Target, a Sphingomonas lysozyme inhibitor LprI-like N-terminal domain-containing protein: MVDKAREACIMFNGLMLAAMIFAGAPAMGQDAKQAFPPSYFVCVRQAKARFSKNEVRRDAAEENCAEDAFERRELILNATYESLRDSLPLERRTRLITLQRAWSNATEDKCWDQTARDRAEPYYVILYACKLIETDQRITWLRAQTHSGRSERRP

Starting binder, a 90-residue minibinder: MSEKVKELFKEAYELYKKAGETGDMESVKDDIKKVLKQIKEETGVDFINGTSTSKDISKYSLIFFIIRQAYKKPEKADKYLKFLYMVLNN

Backbone model:
């Protein structure tokens, strides 16, 4: 039997314990900004300069900076995933497709939930830092599957 | 947040979602402008002209960000509606 509830959508990084940690958990603020590449900070400085007197437009521009950083990383994720997927025989390919879809859905739910609850940083920082961290971890996991041939599956 | 403001954001959500599903922003553009003007009157945040007199700008900007996601990725609208209600009711 395929791993039951455990493979259904458990993101490790403290998933079992972090799901039990509620209002007392530390904010992601400082760690959140560490997820972003240098180009994000250049983009943010330019947005702040361009829209120094317009908070709404400045927020929208900074949001685009964070989204762009994630989208570029997502291209790497997709390329890594497709390379692994195409190298697998049918049964393992089908299983990987299922696992990746489950991971994507769980990541979306986790990151939006954090964004709805956390006010330590702007919402686009919380959201896209969460997605960047999860994406980087998934790229690492996918690459390990390519090299080992028989690694443990992580949801 | 007043119930009137919540209803305005829900209305904006449905309009942006419809625009995303149909690919036809023109069909709802005037209704969107009307709703966004009412939101400005109630909250002080002007999403049309990009100005604000509200100290709650961060929360309102998050709500509007969720609404814009329903336009960009209407196939995920059910998930975005869930998050919209979470933020509106907190």
């Amino acid at each position: 039997m395929v791993d039951k509830a455990r493979e259904a959508c458990i993101m490790f990084n403290g998933l079992m314990l972090a799901a039990m940690i509620f209002a007392g958990a530390p904010a992601m603020g400082q760690d959140a900004k560490q997820a972003f590449p240098p180009s994000y900070f250049v983009c943010v400085r330019q947005a702040k300069a361009r829209f120094s007197k317009n908070e709404v437009r400045r927020d929208a521009a900074e949001e685009n900076c964070a989204e762009d950083a994630f989208e570029r990383r997502e291209l790497i994720l997709n390329a890594t995933y497709e390379s692994l997927r195409d190298s697998l025989p049918l049964e393992r390919r089908t299983r990987l497709i299922t696992l990746q879809r489950a991971w994507s859905n769980a990541t979306e739910d986790k990151c939006w939930d954090q964004t709805a609850r956390d006010r330590a940083e702007p919402y686009y920082v919380i959201l896209y830092a969460c997605k960047l961290i999860e994406t980087d971890q998934r790229i690492t996991w996918l690459r390990a599957q390519t090299h080992s041939g028989r690694s443990e599956r992580r949801p | 947040m007043s119930e009137k403001v919540k209803e305005l954001f829900k209305e904006a959500y449905e309009l942006y979602k419809k625009a995303g599903e149909t690919g036809d922003m023109e069909s709802v553009k005037d209704d969107i402008k009307k709703v966004l003007k009412q939101i400005k009157e109630e909250t002080g945040v002007d999403f049309i002209n990009g100005t604000s007199t509200s100290k709650d700008i961060s929360k309102y900007s998050l709500i509007f960000f969720i609404i814009r996601q329903a336009y960009k990725k209407p196939e995920k609208a059910d998930k975005y509606l869930k998050f919209l209600y979470m933020v509106l009711n907190n």

The site is mostly helical. The target presents the aromatic rings of Trp112 and Tyr123, acidic residues including Glu63, Glu67 and Asp109, and a stretch from Asn54 to Arg57 where a loop enters a helix. The binder meets it with helices 3 and 4 and the loop preceding helix 3.

All structures and effects on binding here are computed, and none has been measured. Each candidate carries substitutions made on the template, the best binder so far.

## Candidate 1: F47Y + K79H

Once F47Y + K79H is in the sequence, predicted affinity is about unchanged. In the binder's loop, Tyr47 rests against target Val56, which Phe47 only grazes. In helix 4, His79 exchanges the lysine's hydrogen bond to target Asn105 and salt bridge to Asp109 for packing on Glu108 and Trp112. Gains and losses may cancel, and the starting binder remains the template.

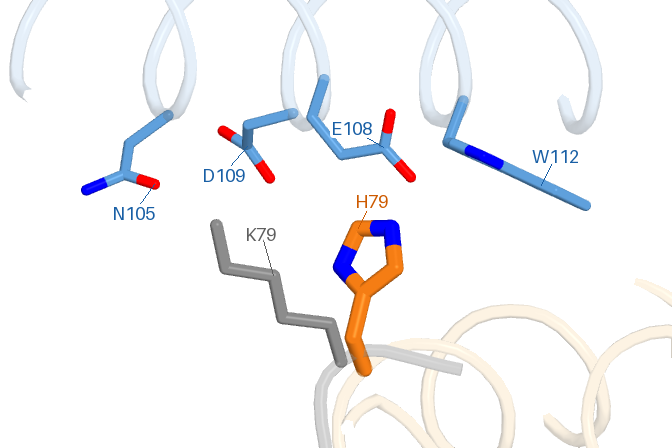
K79H beside target Asn105, Glu108, Asp109 and Trp112, with the old side chain gray, the new one orange and the target blue. Only one of the repeated predictions is pictured each time, with dashes for its possible hydrogen bonds; the description keeps to bonds found in a majority of the models.

## Candidate 2: F65N + Y80L

Following F65N + Y80L, the binder is predicted to bind far more weakly. Phe65, in helix 3, contacts target Glu63, Trp112, Tyr123, Leu127 and Tyr128; Asn65 keeps only Glu63 and Tyr123. Leu80, in helix 4, touches Trp112 as the tyrosine does. The binder shifts, and its Ser61 and Lys79 lose their links to target Tyr123 and Asn105, respectively. Packing lost without a compensating bond may be the cost.

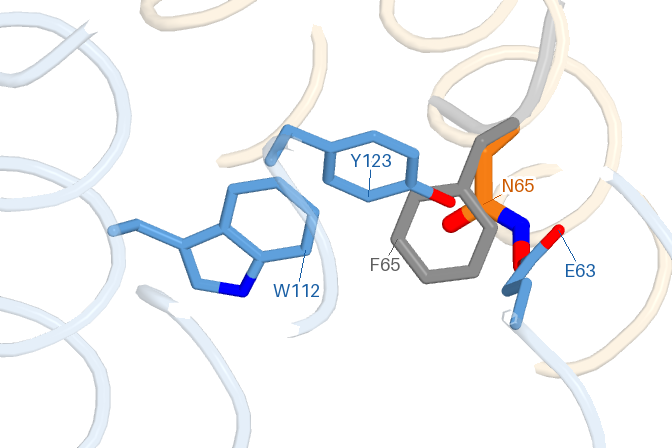
F65N near target Glu63, Trp112 and Tyr123, with the old binder laid onto the new pose.

## Candidate 3: I57K + F65S

Modelled binding by the I57K + F65S variant surpasses that of the template. In helix 3, Lys57 retains the isoleucine's packing on target Glu55 and Val56 and adds a salt bridge to Asp59. Ser65 gives up much of the ring's packing but stays against target Tyr123 and hydrogen-bonds to Glu63.

The binder's loop also changes its grip: Gly50 releases target Asn54 and gains backbone bonds to Val56 and Arg57, while Ile48 bonds to Arg57. Both new side chains suit their acidic neighbours, though their contributions cannot be separated. This becomes the template.

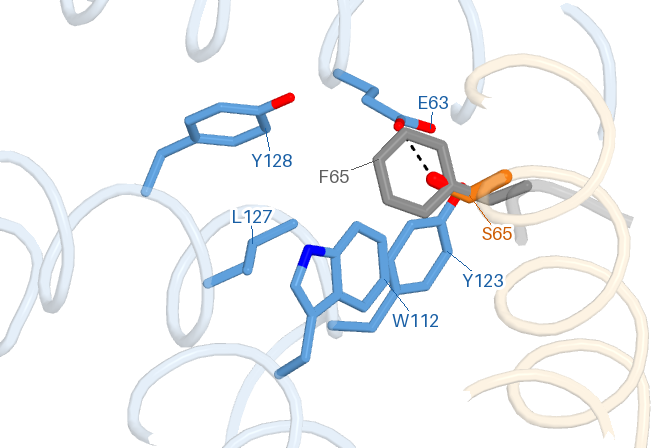
F65S among target Glu63, Trp112, Tyr123, Leu127 and Tyr128.

## Candidate 4: S61V + L62W

The S61V + L62W variant is predicted to bind far less avidly than the template. In helix 3, Val61 contacts target Val56 instead of the serine's partner, Tyr123. Trp62 keeps the leucine's contacts with target Thr115 and Tyr123 and adds Ala116, while binder Phe83 loses Asp109. The bulky indole may disturb the fit, but these contacts hardly explain so large a drop.

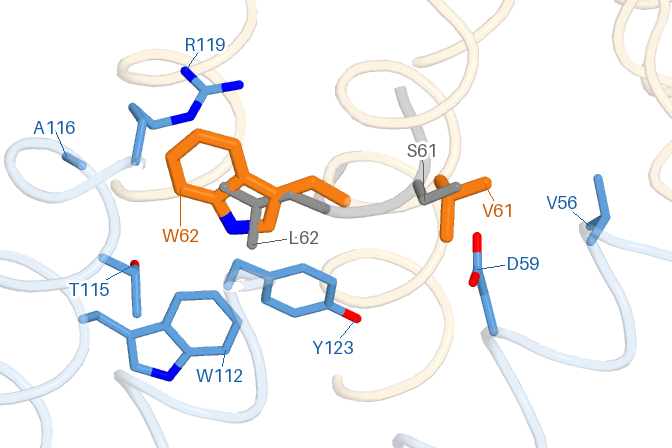
S61V + L62W near target Val56, Thr115, Ala116 and Tyr123.

## Candidate 5: L62E + K72L

The L62E + K72L variant is expected to associate far less readily, and it has no reliable modelled placement. In the template's helix 3, Leu62 lies against target Thr115 and Tyr123, and Lys72 pairs with Glu67. Putting a charge at a packing position and removing one from a salt bridge could each be costly.

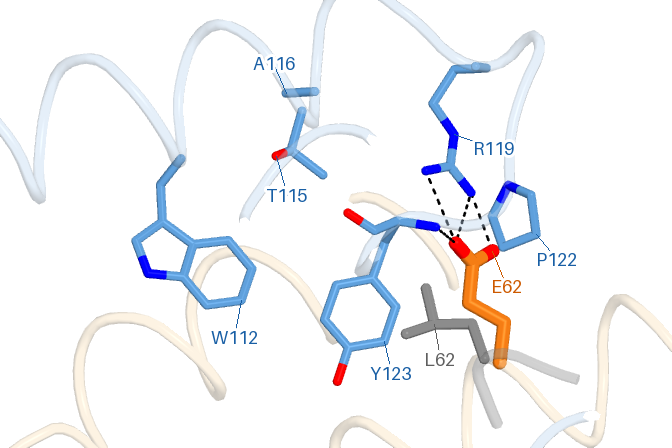
L62E with target Trp112, Thr115, Ala116 and Tyr123.

## Candidate 6: G50A + S52N

What G50A + S52N does to predicted binding is weaken it greatly, leaving the docking uncertain. In the template's loop, Gly50 bonds to the backbone of target Glu55, Val56 and Arg57, and Ser52 touches Glu55. Glycine allows close approach and unusual backbone angles, so even a methyl group might obstruct this arrangement. Asn52 may contribute too.

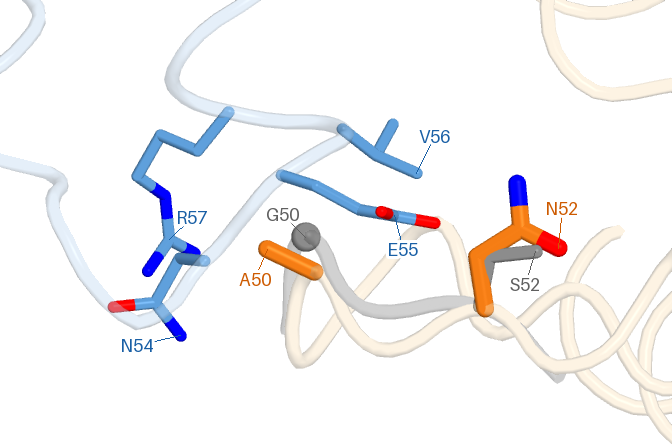
G50A + S52N laid onto the template's pose, beside target Asn54, Glu55, Val56 and Arg57.

## Candidate 7: T51V + K57G

With T51V + K57G in place, computed affinity is much lower. Loop position 51 makes only glancing contact as either residue. Gly57, however, forfeits the lysine's packing on target Glu55 and Val56 and its bridge to Asp59, and glycine tends to destabilize helices. The binder moves, and its Ile48, Asn49 and Gly50 all release target Arg57. Lys57 may help hold the loop in position.

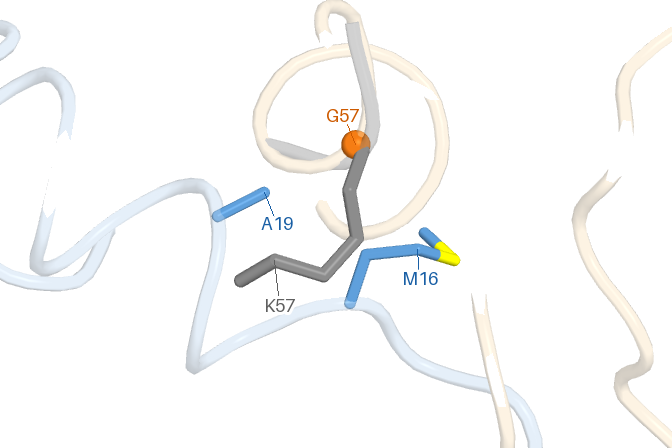
K57G with target Met16 and Ala19, the old binder laid onto the new pose.

## Candidate 8: S58N + F83Y

Following S58N + F83Y, the binder is predicted to bind more strongly. In helix 3, Ser58 merely brushes target Tyr123, whereas the longer Asn58 packs against it and hydrogen-bonds to its backbone. In helix 4, Tyr83 preserves the phenylalanine's packing on target Glu108, Asp109 and Trp112 and adds hydrogen bonds to the side chain and backbone of Asp109.

The pose shifts and binder Lys79 loses its bridge to Asp109, but the new bonds apparently outweigh this. The candidate becomes the template, now carrying I57K + S58N + F65S + F83Y.

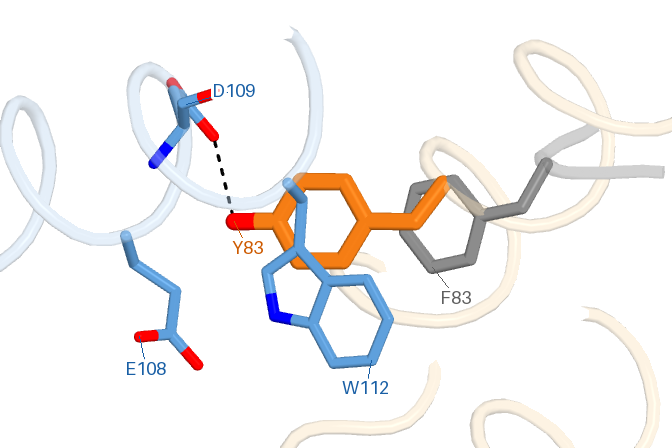
F83Y against target Glu108, Asp109 and Trp112.

## Candidate 9: G50D + E75N

Modelled binding by the G50D + E75N variant trails far behind the template's. Asp50 packs on target Val56 and Arg57 and forms a salt bridge with Arg57, but the glycine's backbone bonds disappear, as do those of binder Ile48 and Asn49 to Arg57. Loop position 75 has no lasting contact before or after. A salt bridge seems a poor exchange for backbone pairing.

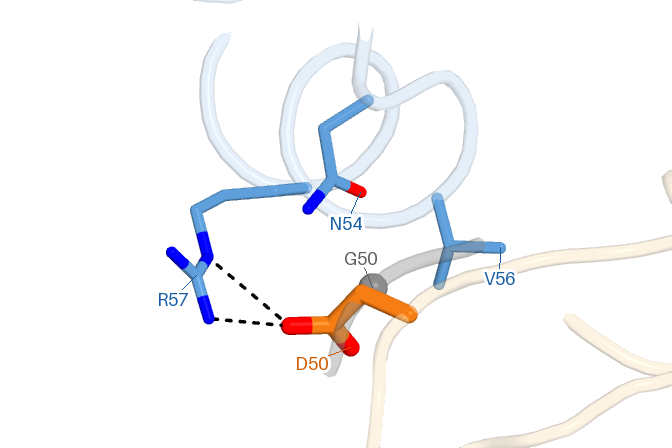
G50D beside target Asn54, Val56 and Arg57.

## Candidate 10: Y83R + M86N

The Y83R + M86N variant is expected to bind much less avidly. In helix 4, Arg83 bridges to target Asp109 and touches Trp112, but lacks the tyrosine's backbone bond and Glu108 packing. Asn86 loses the methionine's contact with target Asp113. As the binder shifts, its Lys79, Lys82 and Val87 also lose partners, suggesting that charge matching alone cannot seat this helix.

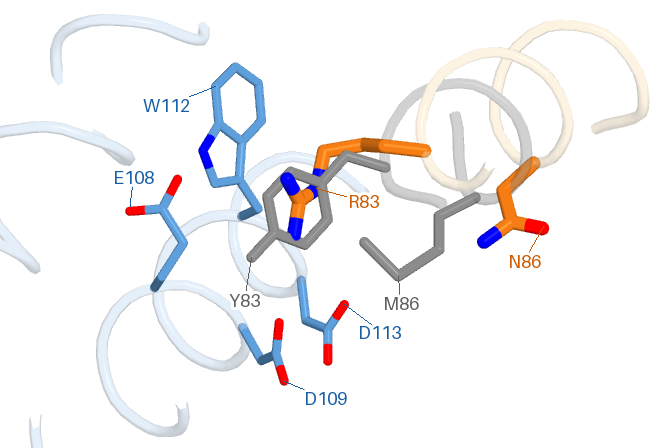
Y83R + M86N near target Glu108, Asp109, Trp112 and Asp113.

## Candidate 11: L62P + N90Q

The L62P + N90Q variant is expected to associate far less readily, with no dependable bound arrangement. The template's Leu62 nestles against target Trp112, Thr115 and Tyr123, while its terminal Asn90 scarcely reaches the target. Proline lacks the amide hydrogen needed within a helix, so distortion of helix 3 is the likelier cause.

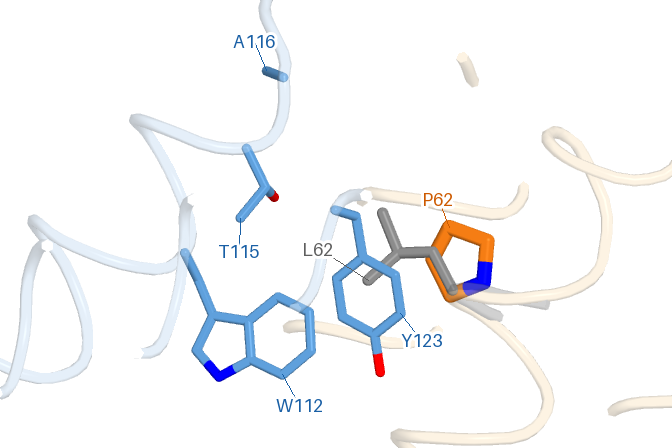
L62P with target Trp112, Thr115, Ala116 and Tyr123.

## Candidate 12: S52G + Q69M

S52G + Q69M weakens predicted binding sharply. Gly52 loses the serine's contact with target Glu55, while Met69, in helix 3, lies on Trp112 as the glutamine does. The binder repositions and gains contacts through helix 4, but its Ile48 loses the bond to target Arg57, and Gly50 and Lys57 let go of Val56. A more flexible loop could be responsible.

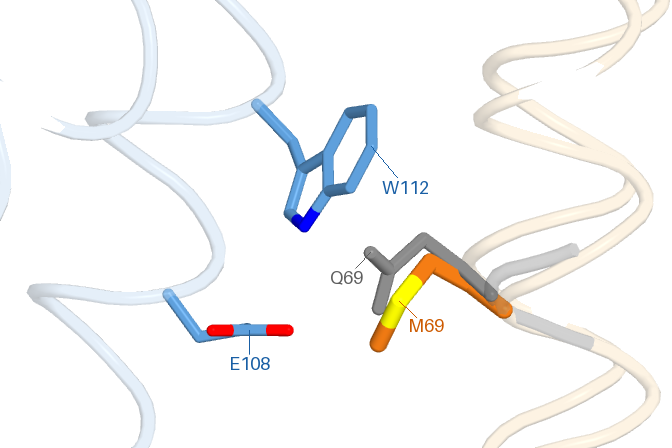
Q69M near target Glu108 and Trp112, with the old binder laid onto the new pose.

## Candidate 13: S65A + Y83L

Once S65A + Y83L is introduced, predicted affinity is lower. Ala65 packs on target Trp112 and Tyr123 but cannot hydrogen-bond to Glu63. Leu83 keeps only Trp112, losing the bonds to Asp109. In the altered pose, binder Lys73 and Lys76 find salt bridges, while the loop loses contacts with target Val56 and Arg57. The new bridges apparently do not make up for the missing hydroxyls and loop contacts.

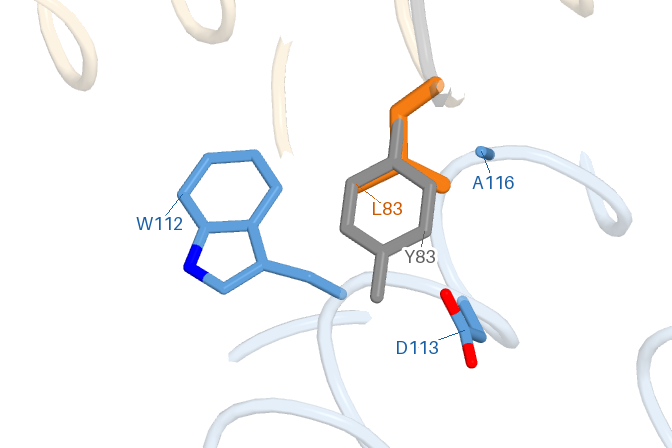
Y83L near target Trp112, Asp113 and Ala116, with the old binder laid onto the new pose.

## Candidate 14: F47V + N58M

Following F47V + N58M, the binder is predicted to bind far more weakly. The shorter Val47 no longer reaches target Val56. Met58 lies against target Glu121 and Pro122, abandoning the asparagine's packing and hydrogen bond at Tyr123. The binder shifts and its loop releases target Arg57. Either lost anchor could underlie the decline.

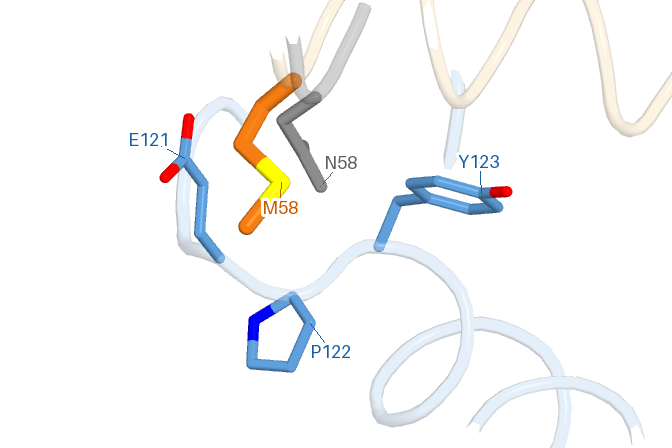
N58M beside target Glu121, Pro122 and Tyr123.

## Candidate 15: K76P + Y83T

Computed binding by the K76P + Y83T variant falls far short of the template's, and no convincing complex emerges. Lys76, in a binder loop, has no stable target partner, but proline could constrain the approach to helix 4. Threonine retains a hydroxyl, yet is probably too short to reproduce Tyr83's bonds to target Asp109 and packing on Trp112.

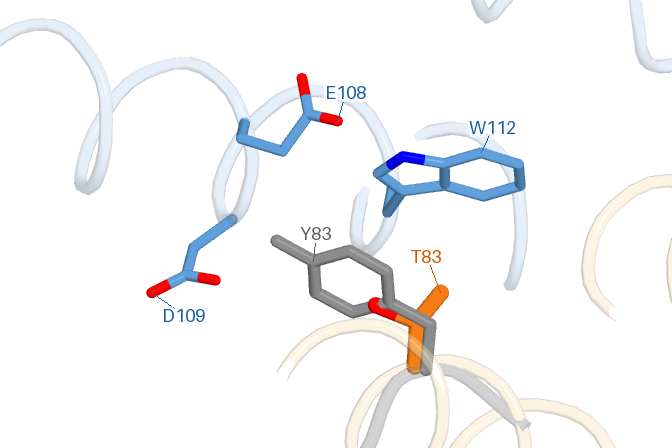
Y83T laid onto the template's pose, near target Glu108, Asp109 and Trp112.

## Candidate 16: L62F + R68V

The L62F + R68V variant is predicted to bind less avidly than the template. Phe62 retains the leucine's partners and adds target Ala116, which binder Val87 loses as the pose changes. Val68, also in helix 3, gives up the arginine's salt bridge to target Glu63. As with Trp62, a larger ring brings no evident benefit, though the missing bridge could itself explain the result.

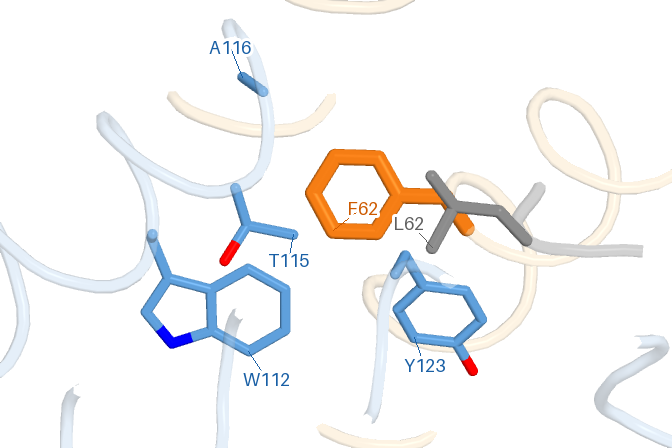
L62F among target Trp112, Thr115, Ala116 and Tyr123.

## Candidate 17: S52L + Y83F

The S52L + Y83F variant is expected to associate far less readily, and its position on the target is unresolved. Phe83 lacks the hydroxyl for bonding to target Asp109, but earlier templates dock with phenylalanine here. Suspicion therefore also falls on Leu52, which replaces the small polar loop residue against target Glu55 with a bulky hydrophobic one.

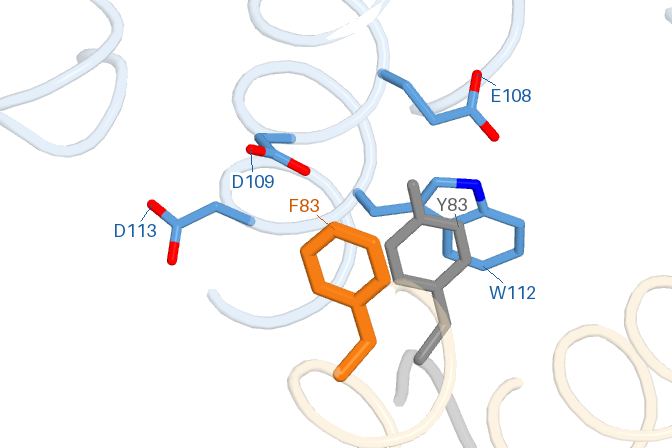
Y83F with target Glu108, Asp109, Trp112 and Asp113.

## Candidate 18: Y83R + V87A

What Y83R + V87A does to modelled binding is weaken it greatly. Arg83 again trades the tyrosine's hydrogen bonds for a bridge to target Asp109, and Ala87, in helix 4, loses the valine's contact with Ala116. The binder shifts: its Lys72 gains a bond to target Asn64, but Asn49, Gly50 and Asn58 all lose bonds. Both Arg83 candidates fare poorly, although each also removes a neighbouring contact.

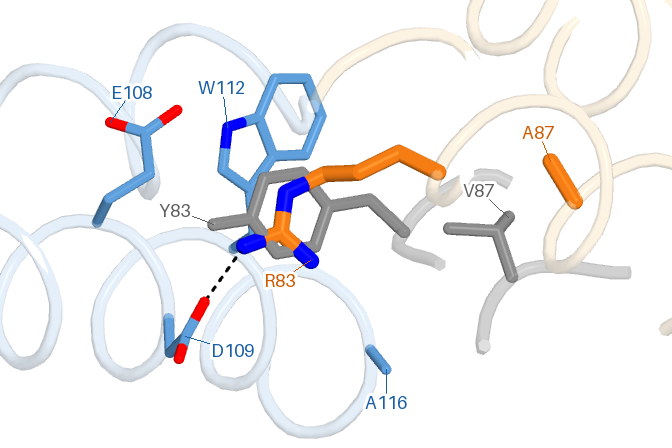
Y83R + V87A near target Glu108, Asp109, Trp112 and Ala116.

## What the target asks of a binder

The best design is candidate 8, which carries I57K + S58N + F65S + F83Y. Its interface is modelled with confidence, and it is predicted to bind far better than the starting binder.

Final sequence: MSEKVKELFKEAYELYKKAGETGDMESVKDDIKKVLKQIKEETGVDFINGTSTSKDKNKYSLIFSIIRQAYKKPEKADKYLKYLYMVLNN

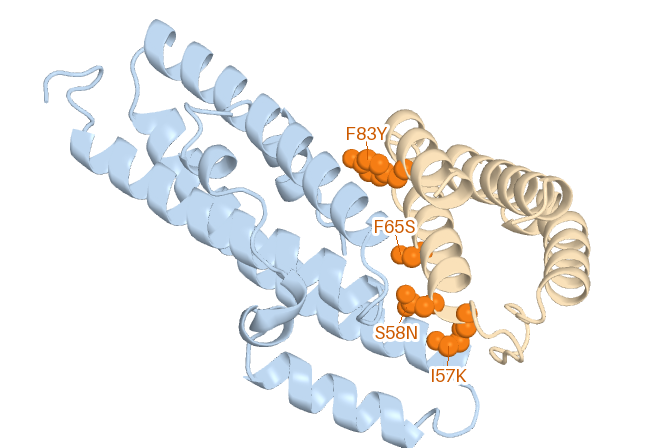
The final complex, with the target pale blue, the binder pale orange and the side chains that differ from the start as orange spheres.

Substitutions come in pairs throughout, so preferences at single positions are inferences. In the binder's loop, the predictions favor Gly50 for backbone pairing with target Glu55 to Arg57, flanked by an aromatic residue at 47 and serine at 52.

Along helix 3, they favor lysine at 57 for target Asp59, asparagine at 58 for the Tyr123 backbone, and a medium-sized aliphatic side chain, leucine, at 62 against Trp112, Thr115 and Tyr123. Binder Ser65 and Arg68 address target Glu63, and Lys72 addresses Glu67. On helix 4, they favor tyrosine at 83, which combines packing on target Trp112 with hydrogen bonding to Asp109, supported by Met86 and Val87.

The predictions argue against a side chain at 50, glycine at 52 or 57, and bulky rings, acid or proline at 62. They also discourage giving up established hydrogen bonds and packing merely to gain a salt bridge.